Student: The target is a RecJ OB domain-containing protein from a Vulcanimicrobiota bacterium, possibly just one domain of it: MTAPVVVRPLRVEPALQAQLGAATAPLSGELTLVRARIPAGGGSWRFYLVDANDPAADAILIGRLAIEGATRPAVGDVLVHVDLGPQALARLRTAHAPAIRIVTRPGRPEPLLAQAVELHRAP

The starting binder is this nanobody: DVQLVESGGGLVHPGGSLRLSCAASGRSLSDFAMGWFRQAPGKDREFVAAISWSGGRTYYADSVQGRFTISRDNDKNSVYLQMNSLKPEDTAVYYCAAAPRWLLTPYEGLYKYWGRGTQVTVSS

Folding the sequences together gives this model.
Amino acid sequence: MTAPVVVRPLRVEPALQAQLGAATAPLSGELTLVRARIPAGGGSWRFYLVDANDPAADAILIGRLAIEGATRPAVGDVLVHVDLGPQALARLRTAHAPAIRIVTRPGRPEPLLAQAVELHRAP
Amino acid sequence: DVQLVESGGGLVHPGGSLRLSCAASGRSLSDFAMGWFRQAPGKDREFVAAISWSGGRTYYADSVQGRFTISRDNDKNSVYLQMNSLKPEDTAVYYCAAAPRWLLTPYEGLYKYWGRGTQVTVSS
Repeated sequence: MTAPVVVRPLRVEPALQAQLGAATAPLSGELTLVRARIPAGGGSWRFYLVDANDPAADAILIGRLAIEGATRPAVGDVLVHVDLGPQALARLRTAHAPAIRIVTRPGRPEPLLAQAVELHRAP
Repeated sequence: DVQLVESGGGLVHPGGSLRLSCAASGRSLSDFAMGWFRQAPGKDREFVAAISWSGGRTYYADSVQGRFTISRDNDKNSVYLQMNSLKPEDTAVYYCAAAPRWLLTPYEGLYKYWGRGTQVTVSS
């Protein structure tokens, strides 16, 4: 049984992009799912940093989200805390087509759909 | 449960300024995204502004963009709305509201906790 998978291009905030070359320690970030459609009943998702043009490269888990069930779909920007360790920072420096793979956990196969996905520095 | 209490409303002339405050008790506001809504007599309640749990993102209704500023001070467990260049059309009861930390939205139906409101009147 396969869980739903969604892949979206990742837009990295310019301020964070500029910092990537100097970063020597892990950073905290915030992933914004712009105008996301949150499925009825909520769900649980994992967020992997990938390169859409290099499917052989390892996917890097950077964040998780669980939403307690709702009685109907909801729309809004969804904010996910992410950890950008050395592997994630290296990928952000070198990826041709950085993207986020959103993997829906089994048991509730509804995807988390977003119009765009952005990465910002954590506040 | 979080309780929200607005203050700072009043009567002001057109072109004037007011600063609304929303104080929270019961839980830390760092657990929430926050919004301001307003309702004029005889009209539907409308979105004014929202701020993410950390303050890093804000949204404004088109009608207030450039005139109003939402901010938060987690040490004081409070959210603020600075309202400049006030117009008679801004006359309304203003409500502070809280949504889950992971959600930044202009849609009032997604806000779980609400204050009682504070009256703002802009008049000569």

How does it sit on the target?

Tutor: All structures and effects here are computed predictions, not measurements. Numbering runs sequentially along each chain. In the binder's CDR3 loop, Trp102 lies against the target's hydrophobic Ile38, Leu65, Ile67 and Val78. The backbones of Trp102 and Leu104 hydrogen-bond to those of target Leu79 and Asp77, and Thr105 bonds to the backbone of target Val75. Binder Leu103, Tyr107 and Leu110 rest on target Gly76, Val75 and Ala74, respectively.

In CDR2, Trp53 hydrogen-bonds to target Glu30, Ser54 touches target Pro123, and Tyr59 bonds to target Asp77. Binder Arg57 forms salt bridges with target Asp77 and Glu118, and also meets Thr32 and His120.

Student: Taking that as the parent sequence, how would you characterise the impact of Tyr59Phe/Leu104Ala/Tyr107Leu on the bound state?

Tutor: The bound state is predicted to be greatly destabilised. Phe59 lacks the hydroxyl that bonds to target Asp77, Ala104 shortens a side chain at the backbone pairing, and Leu107 removes the ring lying on target Val75. No reliable pose emerges, so these are only possible causes.

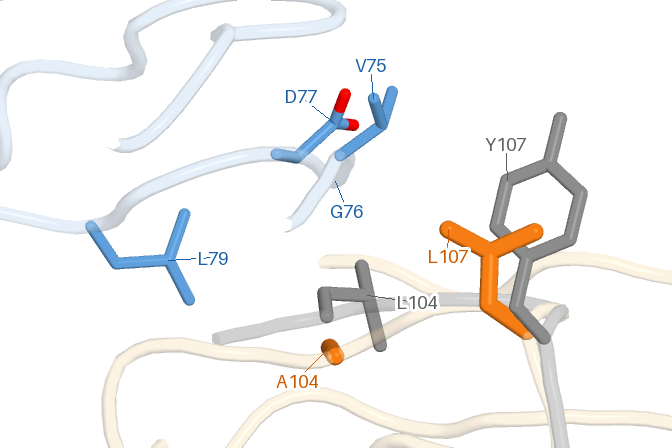
Tyr107Leu and Leu104Ala are overlaid on the parent pose near target Val75, Asp77 and Leu79, with old side chains gray, new ones orange and target residues blue. Only one of the repeated predictions is pictured each time, with dashes for its possible hydrogen bonds; the text counts only contacts that most of the models share.

Student: Does Leu103Tyr/Leu104Met/Leu110Met improve binding, or is it a liability?

Tutor: It's a serious predicted liability. The three leucines normally line target Gly76, Asp77 and Ala74. A bulky tyrosine and two flexible methionines may fit that strand poorly, but the candidate's placement is too uncertain to tell.

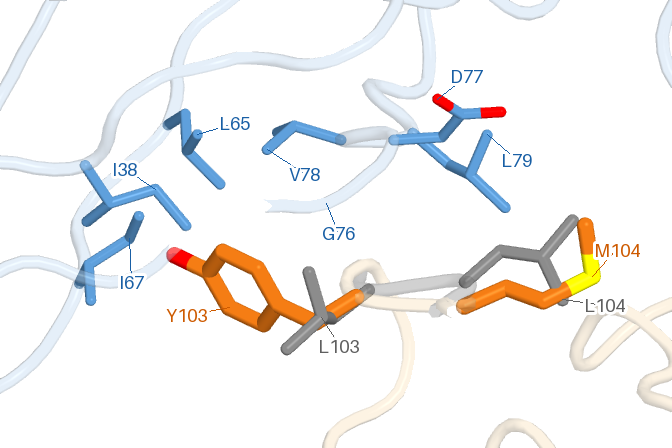
Leu103Tyr and Leu104Met are overlaid on the parent pose near target Ile38, Gly76 and Asp77.

Student: If the binder carried Trp102Met/Thr105Trp, would its binding get stronger?

Tutor: No, it would be expected to weaken sharply, with no dependable bound arrangement. Methionine probably covers the hydrophobic patch less fully than tryptophan, while Trp105 swaps the small hydroxyl at the target's Val75 backbone for a large ring.

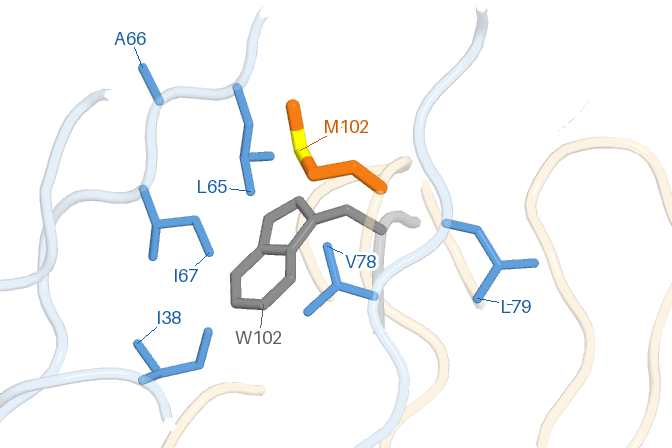
Trp102Met is shown with target Ile38, Leu65, Ile67 and Val78.

Student: In which direction does Ser52Ile/Leu103Ile push binding?

Tutor: Steeply downward, in the prediction. Binder Ser52 only grazes target Leu79, and Leu103 sits on target Gly76. Isoleucine branches close to the backbone and might crowd either spot, though the new contacts are unresolved.

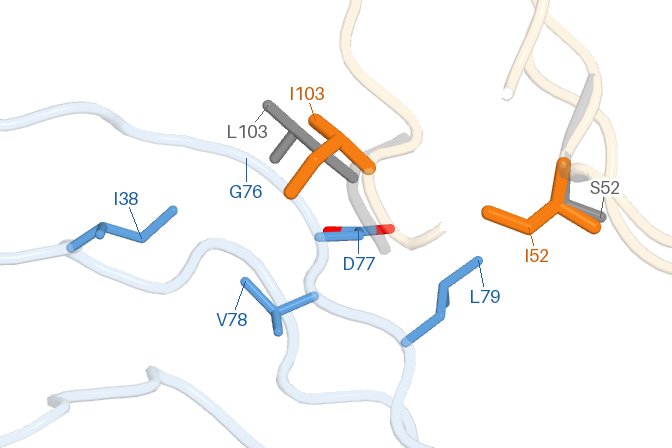
Leu103Ile and Ser52Ile are overlaid on the parent pose near target Gly76 and Leu79.

Student: If the Ala33Ser/Gly109Asp candidate were made, would it lose grip on the target?

Tutor: No, its predicted grip would tighten. Binder Gly109 has no lasting contact, whereas Asp109 forms a salt bridge with the positively charged Arg72 on a target loop. That is the likelier explanation, since position 33 stays largely clear of the target either way, but the replacements aren't tested separately. Both enter the parent sequence.

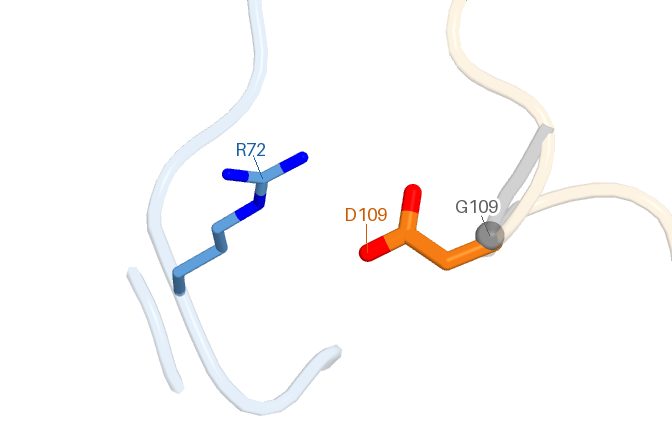
Gly109Asp is shown beside target Arg72, with the old binder laid onto the new pose.

Student: How does Ser52His/Leu103Trp/Asp109Ala alter the interaction?

Tutor: The modelled interaction is greatly diminished, and no pose is trustworthy. Alanine cannot keep the salt bridge to target Arg72, and the larger rings at 52 and 103 may be hard to accommodate near target Leu79 and Gly76.

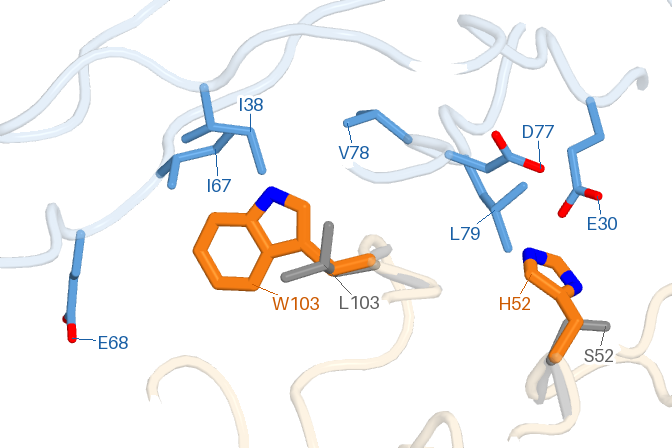
Leu103Trp and Ser52His are overlaid on the parent pose near target Glu30, Ile38 and Leu79.

Student: What is the impact of Trp102Tyr/Leu103Phe/Tyr107Met on the bound state?

Tutor: Its computed stability is essentially unaltered. Tyr102 keeps the contacts with target Leu65 and Ile67 and the backbone bond to Leu79, suggesting another aromatic can serve there. Phe103 spreads over target Ile38 and Ala74 through Val78, and Met107 adds target Arg72 and Ala74. The extra contact brings no net gain, and the parent sequence stays.

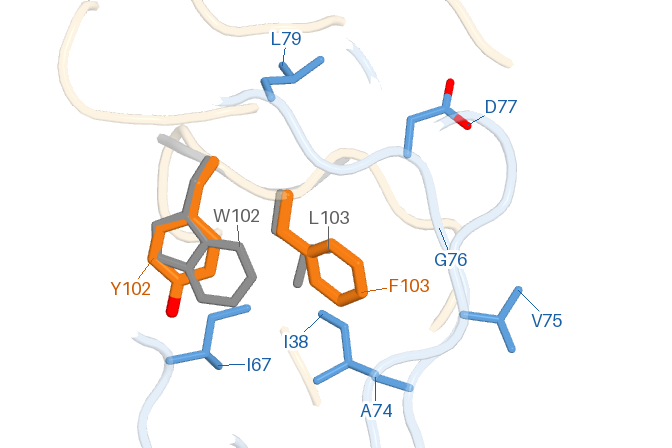
Trp102Tyr and Leu103Phe are shown with target Ile38, Ile67, Gly76 and Leu79.

Student: Is Ser54Thr/Tyr107Arg an improvement or a liability?

Tutor: It's predicted to be a major liability. Threonine adds a methyl where serine meets target Pro123, and arginine replaces the ring on target Val75 with a positive charge that target Arg72 might repel. Without a credible pose, that remains conjecture.

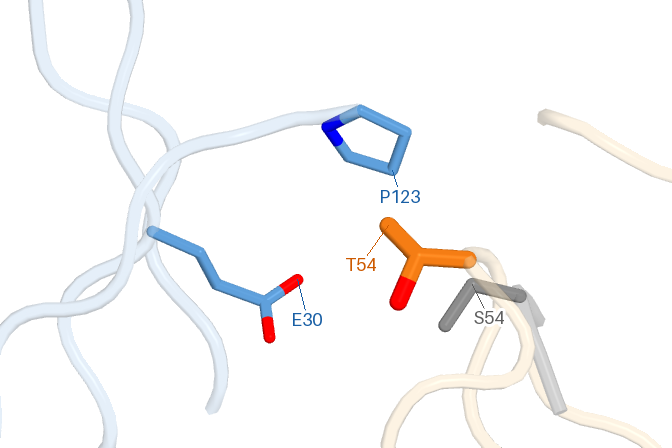
Ser54Thr is shown with target Glu30 and Pro123.

Student: Would binding get stronger with Ser54Thr/Arg101Ser/Asp109Glu?

Tutor: No, it is expected to weaken greatly, and the binder finds no convincing placement. Its Arg101 only brushes target Leu79, and Glu109 keeps the charge suited to target Arg72 on a longer arm, so the contacts explain little. Ser54Thr recurs in this loss, which makes it a suspect.

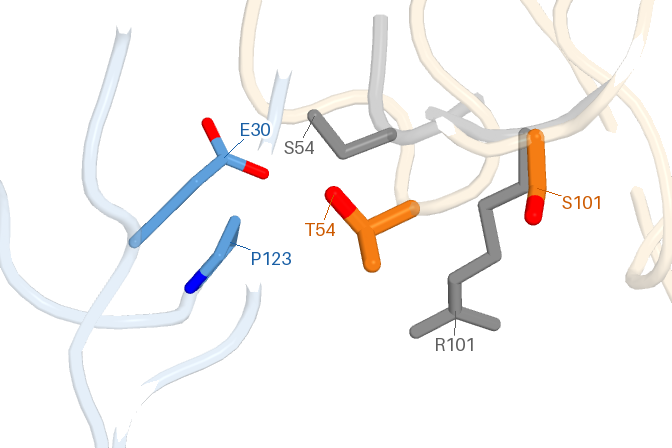
Ser54Thr and Arg101Ser are shown with target Glu30 and Pro123.

Student: Which way does Leu103Phe/Tyr107Phe push binding?

Tutor: Far downward, as modelled. Phe103 shifts from target Gly76 to Ile38 and Val78, and Phe107 touches target Ala74 as well as Val75, but binder Asp109 loses its salt bridge to target Arg72. Phe103 is tolerated alongside Tyr102 and Met107, so the trouble may lie in this combination.

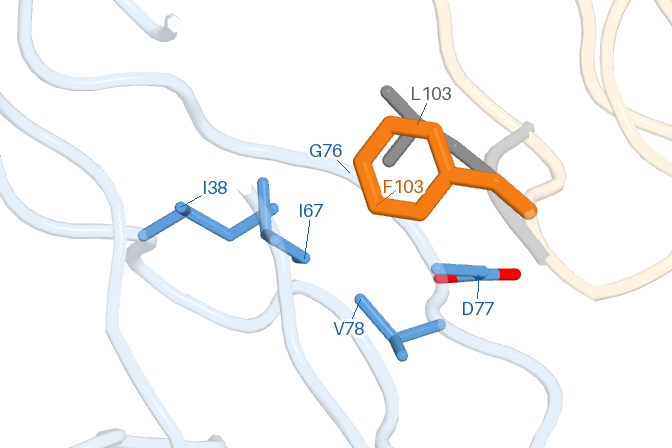
Leu103Phe is shown with target Ile38, Gly76 and Val78.

Student: Would a Leu104Phe/Tyr107Glu/Leu110Asn candidate lose grip?

Tutor: No, its grip is predicted to tighten. Phe104 keeps the backbone bond to target Asp77 and now also lies against that residue. Glu107 still touches target Val75. Asn110 stays on target Ala74 and adds hydrogen bonds to the backbone of Pro73 and Val75, which a leucine side chain cannot make.

Elsewhere, binder Arg57 trades target Glu118 for Glu30 and reaches Leu79, while binder Leu103 gains target Ala74. The credit can't be divided, and all three replacements join the parent sequence.

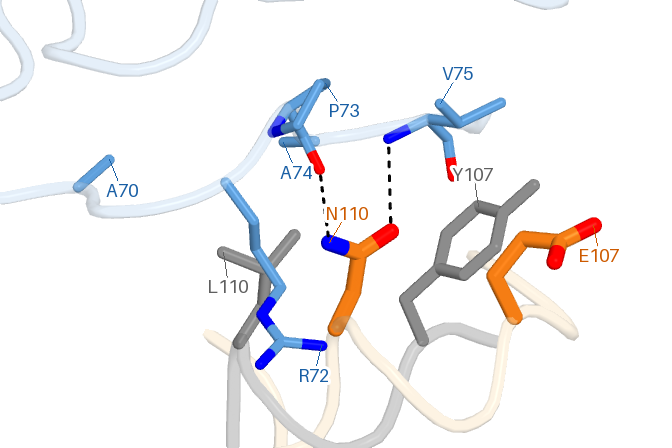
Leu110Asn and Tyr107Glu are shown with target Arg72, Pro73, Ala74 and Val75.

Student: State how Ser54Tyr/Arg57Leu alters the interaction.

Tutor: The computed interaction is much diminished. Tyr54 keeps target Pro123 and gains a hydrogen bond to Glu30. However, Leu57 cannot reproduce arginine's salt bridge to target Glu30 or its bond to Thr32, and binder Asn110 loses its bonds to the target backbone. Those polar losses plausibly outweigh the gain.

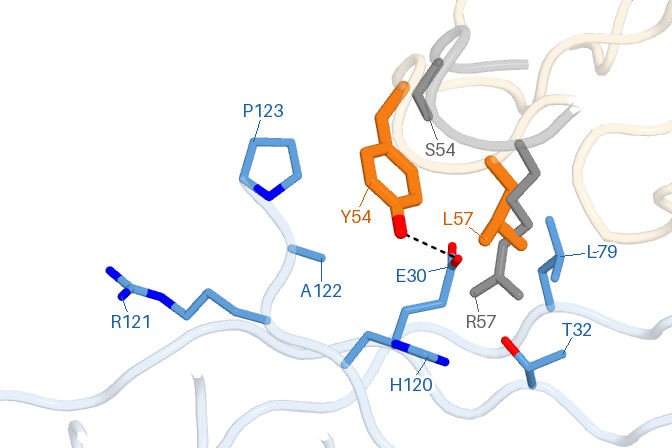
Arg57Leu and Ser54Tyr are shown with target Glu30, Thr32, Leu79 and Pro123.

Student: How would you characterise the bound state with Ser52Asn/Leu103Ala/Asn110Tyr?

Tutor: It is heavily destabilised in the prediction, with no settled pose. Alanine offers less surface to target Ala74 and Gly76, and tyrosine probably cannot meet the target backbone as the compact Asn110 amide does. The part played by Asn52 is unclear.

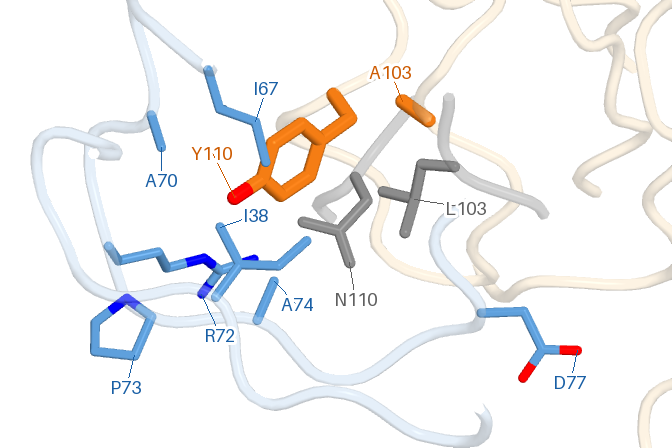
Asn110Tyr and Leu103Ala are shown with target Ile38, Pro73 and Ala74.

Student: Does Phe32Tyr/Trp102Tyr/Phe104Leu improve binding, or is it a liability?

Tutor: It's a predicted liability. Binder position 32, in CDR1, has no lasting contact either way. Tyr102 keeps its backbone bond but exchanges target Ala74 and Val78 for Ile38. Leu104 also keeps its backbone bond, yet loses the packing against target Asp77. Binder Arg57 switches from target Glu30 back to Asp77 and Glu118.

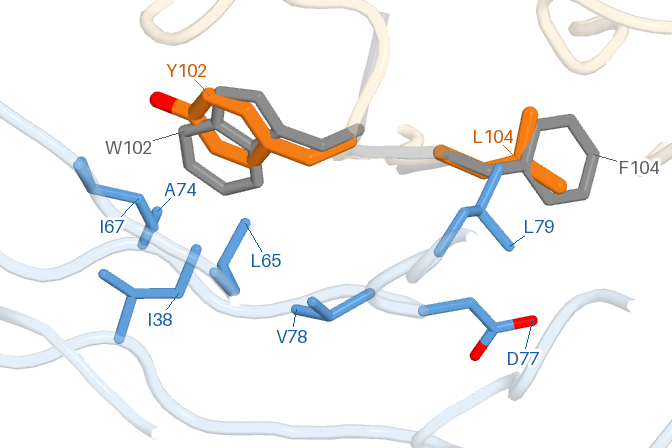
Trp102Tyr and Phe104Leu are shown with target Ile38, Leu65, Ile67 and Asp77.

Student: If the binder carried Leu103Pro/Phe104Met/Thr105Arg, would binding strengthen?

Tutor: No, it would be expected to weaken severely. Proline may distort the stretch of CDR3 that pairs with the target strand, methionine removes the ring against target Asp77, and arginine is probably too long to copy threonine's bond to target Val75. The pose is too uncertain to confirm any of these.

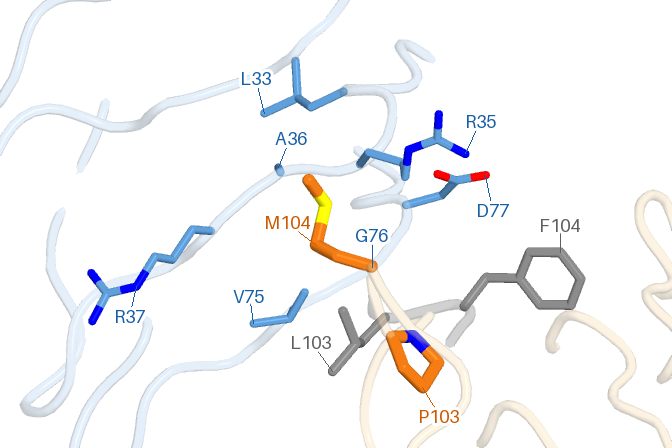
Phe104Met and Leu103Pro are overlaid on the parent pose near target Val75, Gly76 and Asp77.

Student: In which direction does Phe32Tyr/Phe104Leu push binding?

Tutor: Downward in the prediction, even with Trp102 intact. Tyr32 again stays largely clear of the target. Leu104 gives up packing against target Asp77, Arg57 lets go of target Glu30 and Leu79, and Asn110 loses its bond to target Val75.

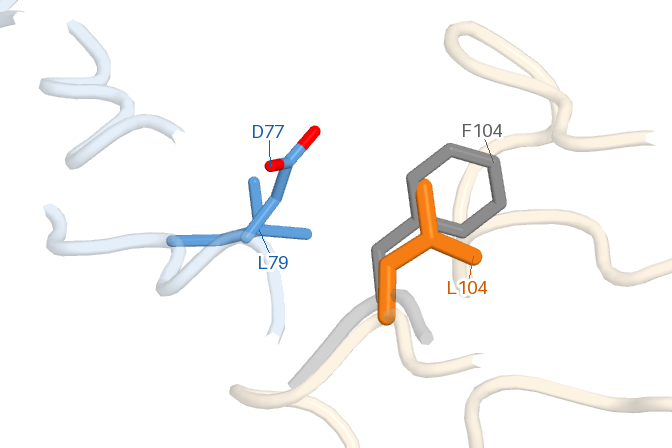
Phe104Leu is shown with target Asp77 and Leu79.

Student: Would a Gly56Ser/Phe104Leu candidate lose grip on the target?

Tutor: Yes, its modelled grip would loosen. Ser56, in CDR2, only skims target Glu30 and Pro123, where glycine has no lasting contact. Leu104 retains just its backbone bond to target Asp77, and binder Arg57 again leaves target Glu30. Phe104Leu now accompanies a loss with three different sets of partners, which suggests that the ring matters, perhaps partly by steering Arg57.

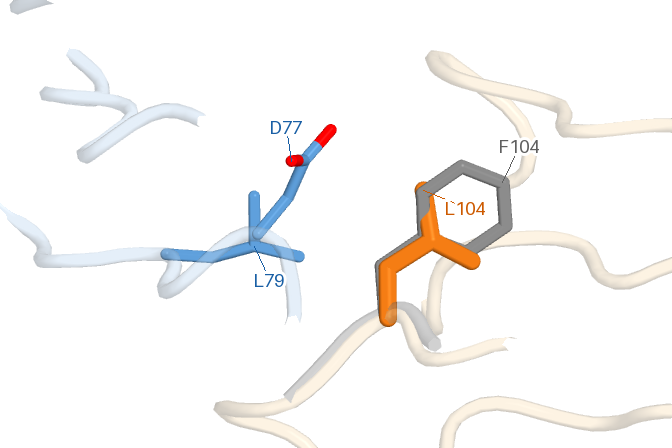
Phe104Leu is shown beside target Asp77 and Leu79.

Student: How does Arg57His/Leu103Asp alter the interaction?

Tutor: The predicted interaction is greatly diminished, with no reliable placement. Histidine is shorter than arginine and mostly uncharged, so it probably cannot hold the salt bridge to target Glu30. Aspartate puts a charge where leucine rests on target Ala74 and Gly76, and target Asp77 might repel it.

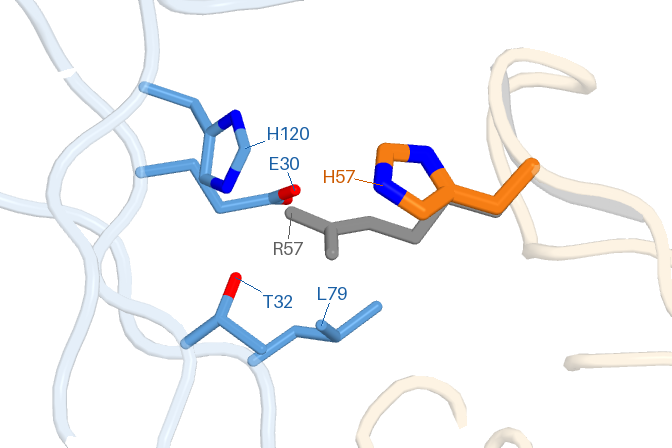
Arg57His is overlaid on the parent pose near target Glu30, Thr32, Leu79 and His120.

Student: Which design comes out best overall?

Tutor: The one carrying Ala33Ser/Leu104Phe/Tyr107Glu/Gly109Asp/Leu110Asn. It is predicted to bind far better than the starting design, and its interface is modelled with confidence. Its sequence is: DVQLVESGGGLVHPGGSLRLSCAASGRSLSDFSMGWFRQAPGKDREFVAAISWSGGRTYYADSVQGRFTISRDNDKNSVYLQMNSLKPEDTAVYYCAAAPRWLFTPEEDNYKYWGRGTQVTVSS

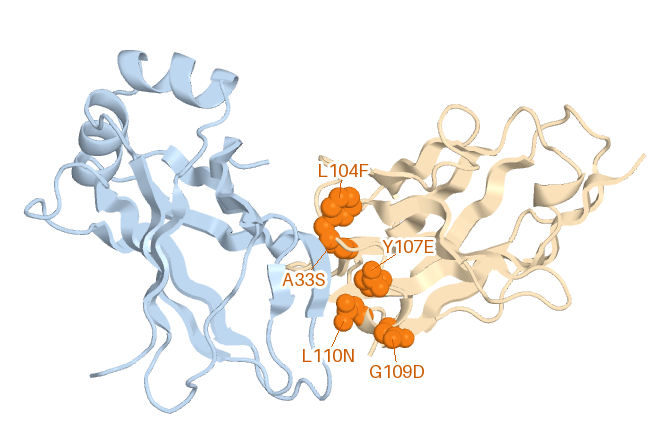
The whole final complex is shown with the target pale blue, the binder pale orange and the side chains that differ from the start as orange spheres.

Student: What does this target want from a binder?

Tutor: The predictions favour a CDR3 that runs along the target strand from Ala74 to Leu79, pairing backbone to backbone at binder positions 102 and 104. They favour an aromatic at 102 over the hydrophobic patch, leucine at 103, phenylalanine at 104 against target Asp77, and small polar side chains, Thr105 and Asn110, that bond to the target backbone. Complementary charges flank this core, with binder Asp109 facing target Arg72 and binder Arg57 facing target Glu30. Position 107 can hold tyrosine, methionine or glutamate, depending on its neighbours.

The predictions disfavour losing Arg57, returning Phe104 to leucine, or enlarging Ser52 or Ser54, and nearly every candidate that replaces Leu103 fares badly. Because the replacements always come in groups, these preferences are inferences. Extra hydrophobic contact is not enough by itself, and the favoured designs combine close packing with well-placed hydrogen bonds and salt bridges.